User: What surface does this nanobody cover on its target, a PIN domain-containing protein from unclassified Euryarchaeota?

Target: MKVFLDANAVLKRYVAERGSDAMARVFLAADGGRVSLHYSLWTLGECLGVLDRLDRQGRLAPGGLARGRRALLGESARLVRLGVLLIGPLRARLVRRSWTLLLKHRLYQADAVQIATALHARADVLLTSDARVAVAAAAEGLRTLDPETQGSEVAKMLRE

Starting nanobody: QVQLVESGGGLVQAGDSLRVSCAGSGFTFSRTAMGWFRQAPGKEREFVASIGPFGVGLYADSVRGRFTISRDNAESMMYLQMNSLKPEDTAVYYCAANGVLLNGQPLSSGYDYWGQGTQVTVSS

Reply: It covers several helices and adjoining loops. CDR2 lies against target Arg13 to Ala16, Arg59 to Ala61, Arg67 and Ala71, while CDR3 reaches the helix bearing target Asp21 and Arg25. Numbering is sequential along each chain. All structures and binding effects here come from computational prediction, not experiment.

User: How does p.Gly52Val + p.Gly104Ser fare?

Reply: These binder glycines graze target Ala16 and Leu28, respectively. The calculation strongly disfavors the mutant and finds no reliable placement. Either site may lack room for a side chain.

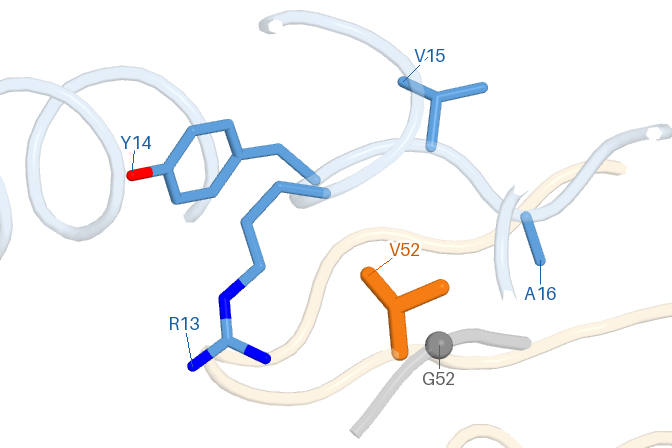
The p.Gly52Val site, old residue gray and new orange, with target Arg13 to Ala16 in blue. Each close-up shows one of several predicted models, with close polar atoms joined by dashes; a bond that most other predictions lack is treated as absent in the text.

User: And p.Ile51Leu + p.Val56Ser?

Reply: Binder Ile51 brushes target Ala16, and binder Val56 rests against target Arg67. The mutant comes out far behind in the prediction. Its position is uncertain, possibly through lost valine packing.

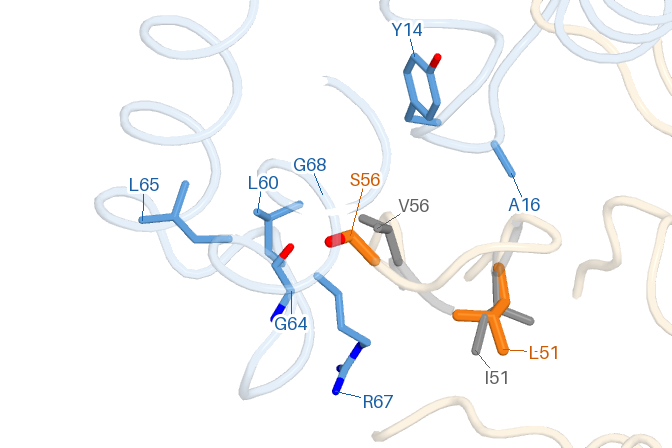
Replacements p.Ile51Leu + p.Val56Ser overlaid on the earlier pose, near target Ala16 and Arg67.

User: What about p.Ser50Leu + p.Gly55Tyr?

Reply: Binder Ser50 sits against target Ala16 and hydrogen-bonds to its backbone; binder Gly55's backbone bonds to target Arg67. The predicted effect is strongly negative, with no dependable pose. Either larger residue might crowd the interface.

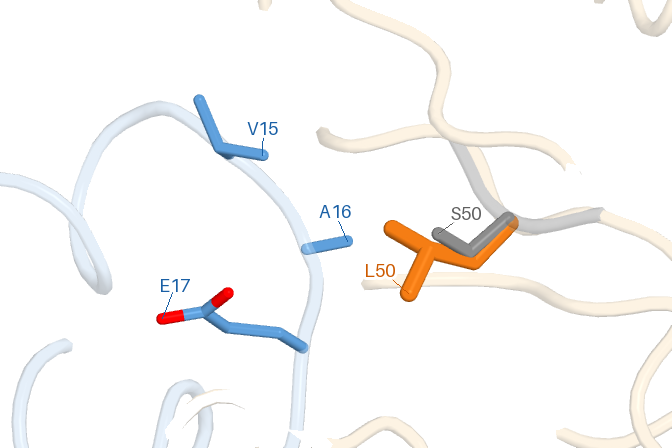
Replacement p.Ser50Leu overlaid on the earlier pose, beside target Val15 to Glu17.

User: And p.Ser50Leu alone?

Reply: Replacing just this partner of target Ala16 makes the modelled interaction much weaker, again without a settled pose. Leucine lacks serine's hydrogen-bonding hydroxyl and is probably too bulky.

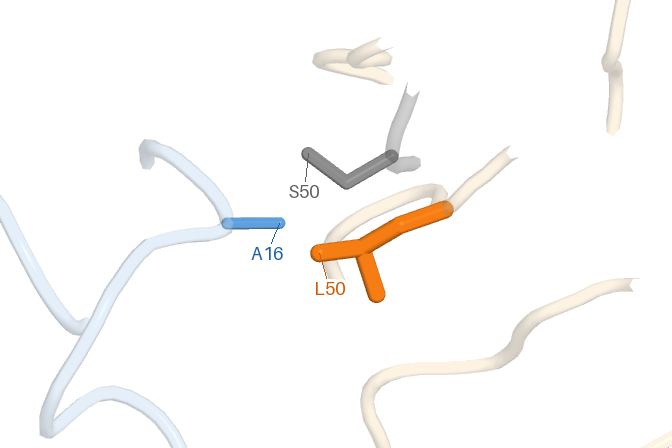
Replacement p.Ser50Leu beside target Ala16.

User: What does p.Phe54Ile + p.Asn98Tyr do?

Reply: Binder Phe54 nestles against target Arg13, Tyr14 and Ala71; binder Asn98 skims target Glu17, Ser20 and Asp21. The calculation heavily disfavors the mutant and cannot place it reliably. Losing the flat ring at 54 or adding one at 98 could be responsible.

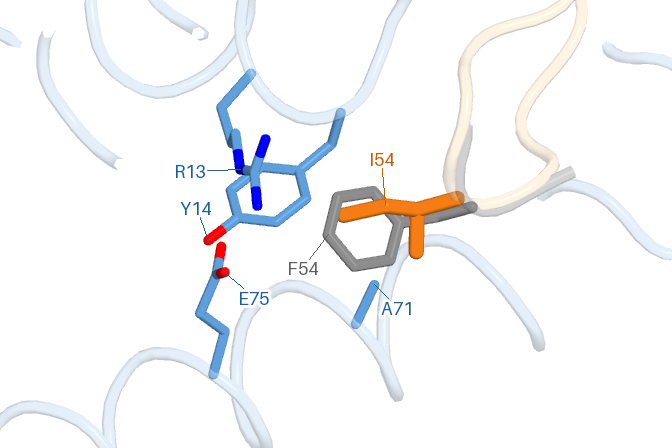
Replacement p.Phe54Ile among target Arg13, Tyr14, Ala71 and Glu75.

User: How about p.Phe54Gln + p.Gly104Val?

Reply: This replaces the same ring and the glycine near target Leu28. The mutant falls far behind in the prediction, its placement unresolved. Polar glutamine may suit the ring's site poorly, though valine could contribute.

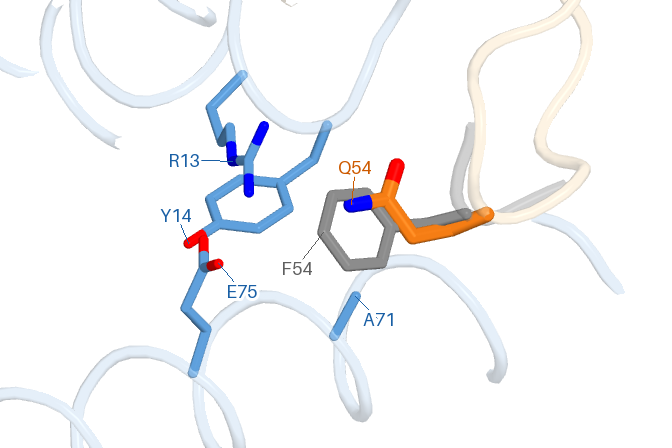
Replacement p.Phe54Gln overlaid on the earlier pose, near target Arg13, Tyr14 and Ala71.

User: And p.Gly55Lys + p.Val56Tyr?

Reply: Both original residues contact target Arg67. The modelled interaction gets much weaker, and no clear arrangement emerges. Lysine might repel the arginine, or tyrosine might not fit.

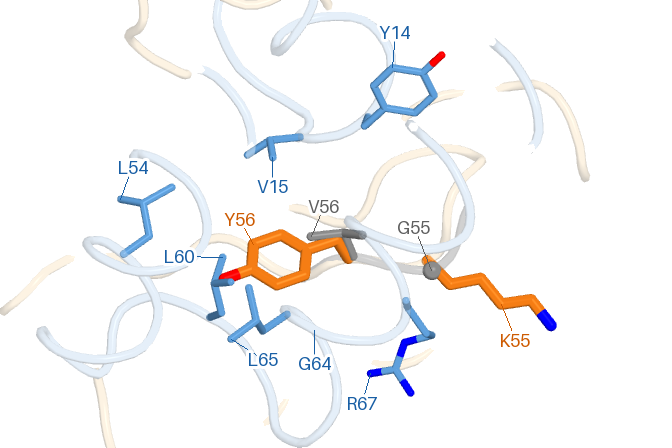
Replacements p.Gly55Lys + p.Val56Tyr overlaid on the earlier pose, near target Leu60 and Arg67.

User: What happens with p.Asn98Leu + p.Ser108Leu?

Reply: Binder Asn98 skims target Glu17, Ser20 and Asp21, while binder Ser108's backbone hydrogen-bonds to target Arg25. The calculation favors this mutant, which replaces the start as the working design. The new Leu98 presses against target Ser20 and Asp21; Leu108 only brushes target Asp21 and Arg25. Closer packing at 98 may help, but neither replacement is tested alone.

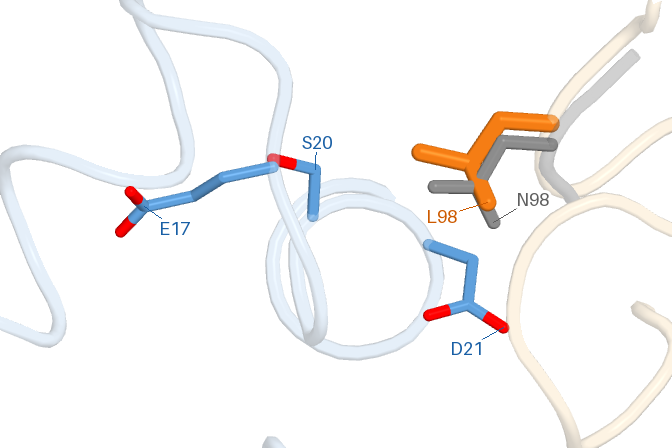
Replacement p.Asn98Leu beside target Glu17, Ser20 and Asp21.

User: From there, p.Tyr111Phe + p.Asp112Ala?

Reply: Binder Tyr111 grazes target Ala16, and binder Asp112 lies near the similarly charged target Asp21. The predicted effect is positive, so both replacements are kept. Neither new residue makes a lasting contact, but binder Pro106 gains packing against target Ala24, and binder Leu108 against target Asp21 and Ala22. Relieving charge repulsion plausibly lets CDR3 settle closer.

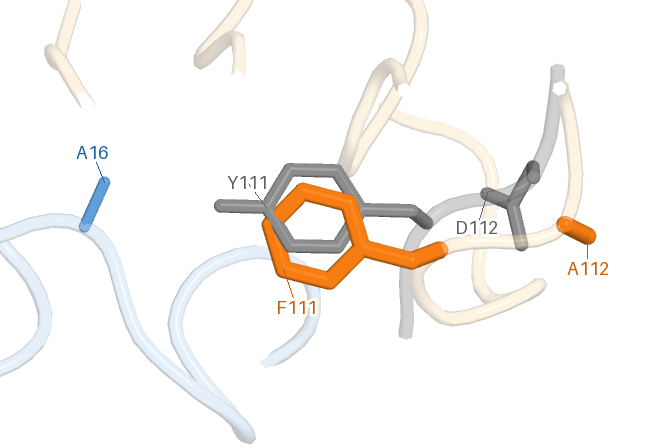
Replacements p.Tyr111Phe + p.Asp112Ala with target Ala16.

User: What about p.Phe54Lys + p.Leu98Phe?

Reply: Binder Phe54 meets target Arg13, Tyr14 and Ala71; binder Leu98 meets target Asp21. The mutant is strongly disfavored by the calculation and has no trustworthy pose. A positive charge beside target Arg13, or a ring at binder position 98, may be to blame.

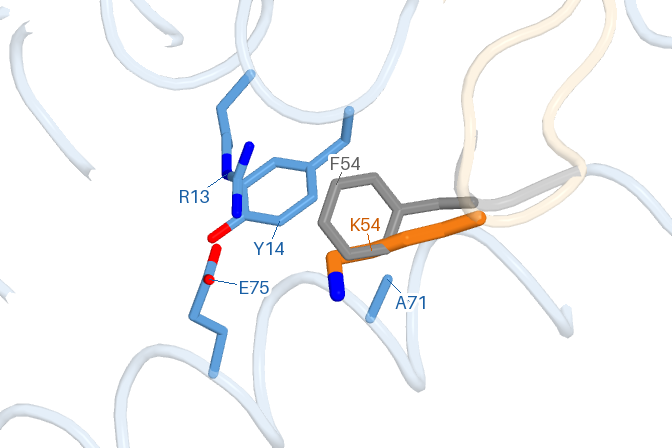
Replacement p.Phe54Lys among target Arg13, Tyr14, Ala71 and Glu75.

User: And p.Gly55Ser + p.Gly57Tyr?

Reply: These glycines make backbone hydrogen bonds to target Arg67 and Ala61, respectively. The mutant comes out behind in the prediction. Both bonds survive, and binder Tyr57 and Pro106 gain packing against target Ala61 and Leu28, respectively. However, binder Tyr59 loses target Leu60, and Pro106 loses its packing against target Ala24 and backbone bond to target Arg25. The added side chains may shift the whole binder.

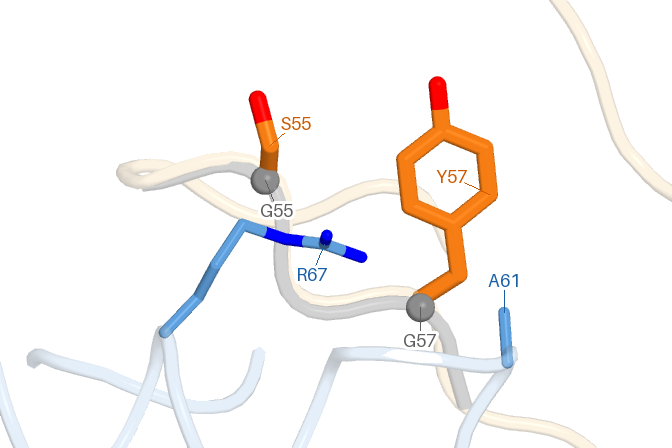
Replacements p.Gly55Ser + p.Gly57Tyr beside target Ala61 and Arg67.

User: How does p.Ser109Gly do?

Reply: Binder Ser109 scarcely reaches target Asp21. With glycine, the modelled interaction gets stronger, and this becomes the working design. Gly109's backbone hydrogen-bonds to that aspartate, probably because glycine allows a more suitable turn.

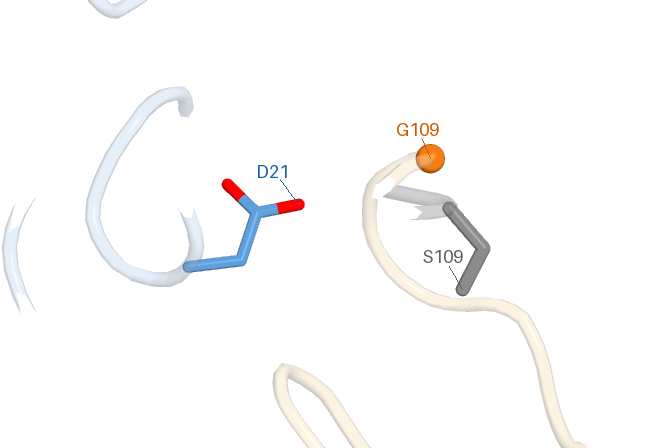
Replacement p.Ser109Gly beside target Asp21.

User: And p.Leu98Tyr?

Reply: Binder Leu98 leans on target Asp21. The predicted effect is strongly negative. In the binder, Tyr98 lies against target Ala16 instead, Leu108 loses target Asp21, and Pro106 loses its target Ala24 packing and Arg25 bond. The ring seems to displace CDR3.

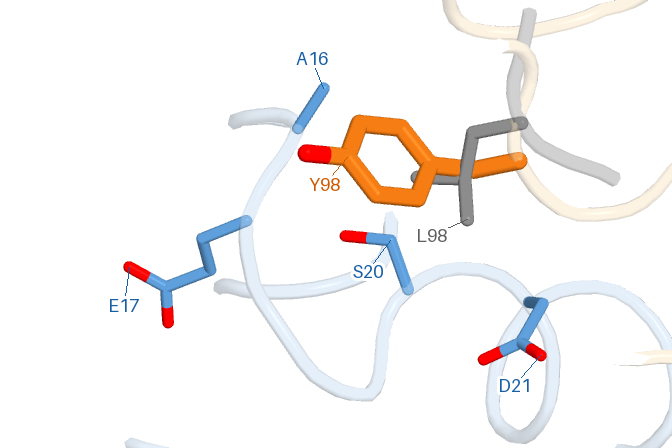
Replacement p.Leu98Tyr near target Ala16 and Asp21.

User: How about p.Gly52Ile + p.Phe54Tyr?

Reply: Binder Gly52 grazes target Ala16, and binder Phe54 rests against target Arg13, Tyr14 and Ala71. The calculation strongly disfavors the mutant, leaving its placement uncertain. There may be no room for isoleucine or for tyrosine's extra hydroxyl.

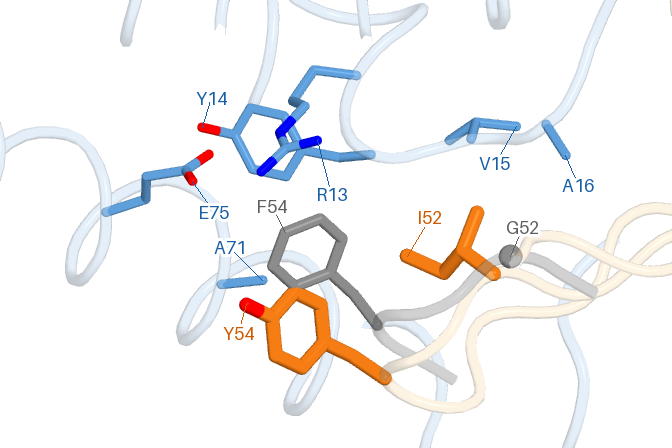
Replacements p.Gly52Ile + p.Phe54Tyr near target Arg13 to Ala16 and Ala71.

User: What of p.Gln105Arg + p.Leu108Ser?

Reply: Binder Gln105 lightly contacts target Arg25, Leu28 and Arg34; binder Leu108 covers target Asp21, Ala22 and Arg25. The prediction puts this mutant far behind. The new Arg105 finds no stable partner, and Ser108 merely grazes target Arg25. Binder Pro106 loses its target Ala24 packing and Arg25 bond, and binder Tyr59 its packing against target Arg59. Reduced packing and repulsion between arginines are both plausible causes.

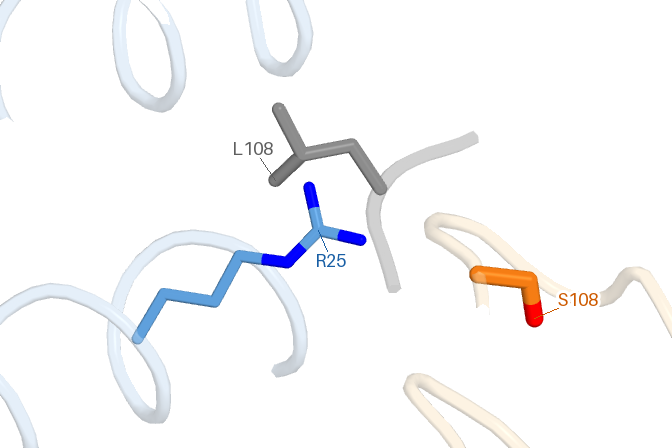
Replacement p.Leu108Ser near target Arg25, with the old binder overlaid on the new pose.

User: And p.Gly55Ile + p.Leu108Ser?

Reply: This replaces the same leucine and the glycine bonded to target Arg67. The modelled interaction gets weaker. Ile55 keeps that bond and adds packing, while binder Val56 leaves target Arg67 for target Leu60, Gly64 and a backbone bond with Ala61. Binder Ser108 only brushes target Asp21, and binder Pro106 again loses its target Ala24 packing and Arg25 bond. CDR2's new contacts apparently cannot offset a looser CDR3.

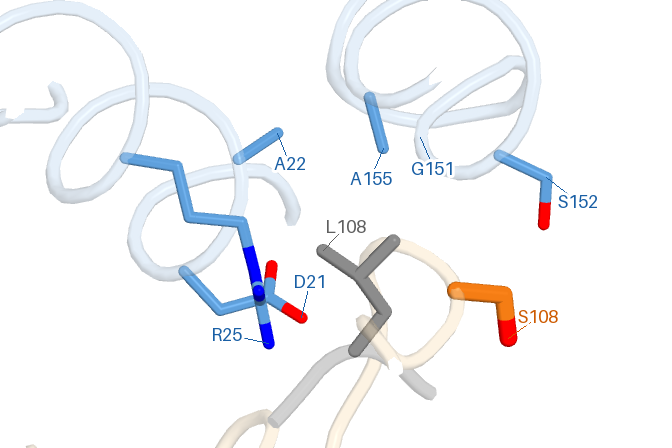
Replacement p.Leu108Ser near target Asp21, Ala22 and Arg25.

User: What does p.Ser50Met + p.Gly110Asn do?

Reply: Binder Ser50 hydrogen-bonds to target Ala16, and binder Gly110's backbone to target Asp21. The predicted effect is strongly negative, with no reliable arrangement. Methionine may crowd position 50 as leucine appears to, and asparagine could distort the CDR3 turn.

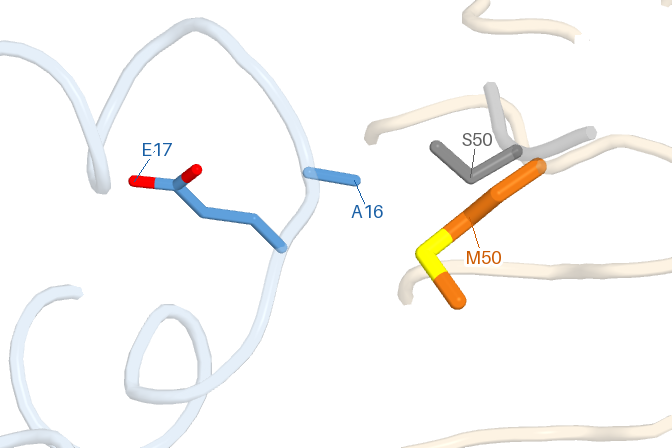
Replacement p.Ser50Met beside target Ala16 and Glu17.

User: And p.Gln105Arg + p.Leu107Gly?

Reply: Binder Gln105 skims target Arg25, Leu28 and Arg34; binder Leu107 brushes target Asp21 and Arg25. The mutant comes out far behind in the prediction. Neither new residue holds a contact, and binder Pro106 loses its grip on target Ala24 and Arg25. Charge repulsion or a floppier loop could explain this.

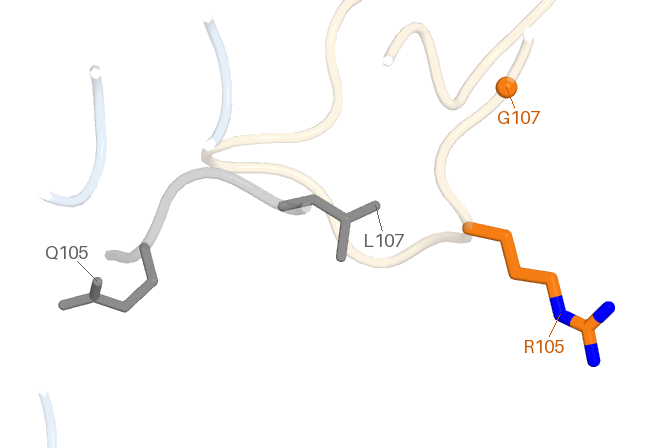
Replacements p.Gln105Arg + p.Leu107Gly, with the old binder overlaid on the new pose and no target residue near enough to draw.

User: Which design leads overall?

Reply: The working design carrying p.Asn98Leu + p.Ser108Leu + p.Ser109Gly + p.Tyr111Phe + p.Asp112Ala comes out far ahead of the start in the prediction, with a confidently modelled interface.

Final nanobody: QVQLVESGGGLVQAGDSLRVSCAGSGFTFSRTAMGWFRQAPGKEREFVASIGPFGVGLYADSVRGRFTISRDNAESMMYLQMNSLKPEDTAVYYCAALGVLLNGQPLLGGFAYWGQGTQVTVSS

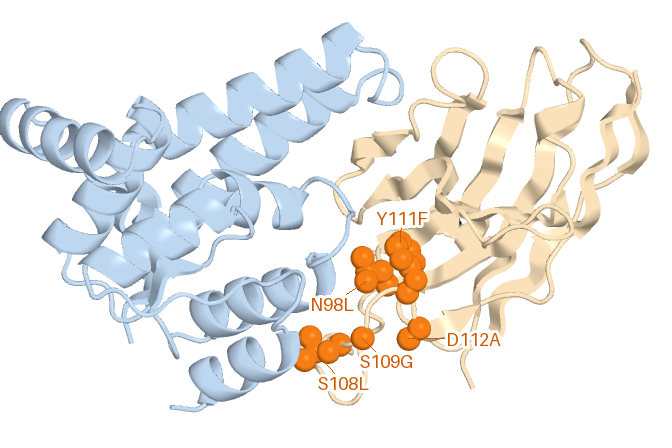
The final complex, target pale blue and binder pale orange, with replaced side chains as orange spheres.

User: What does this target want from a binder?

Reply: The predictions favor keeping the binder's CDR2: small, hydrogen-bonding Ser50 at target Ala16, aromatic Phe54 against target Arg13, Tyr14 and Ala71, and nonpolar Val56 and Leu58. Binder Gly55, Gly57 and Tyr59 supply backbone bonds to target Arg67, Ala61 and Arg59, respectively.

In CDR3, they favor Leu98, Pro106 and Leu108 packing along the target helix from Asp21 to Arg25, with glycines at binder positions 109 and 110 offering their backbones to target Asp21.

They disfavor bulk at binder position 50 and aromatic rings at 98. Paired replacements also suggest, less certainly, avoiding larger residues at binder glycines 52, 55 and 104, serine at 108, negative charge near target Asp21, and added positive charge near the target's arginines.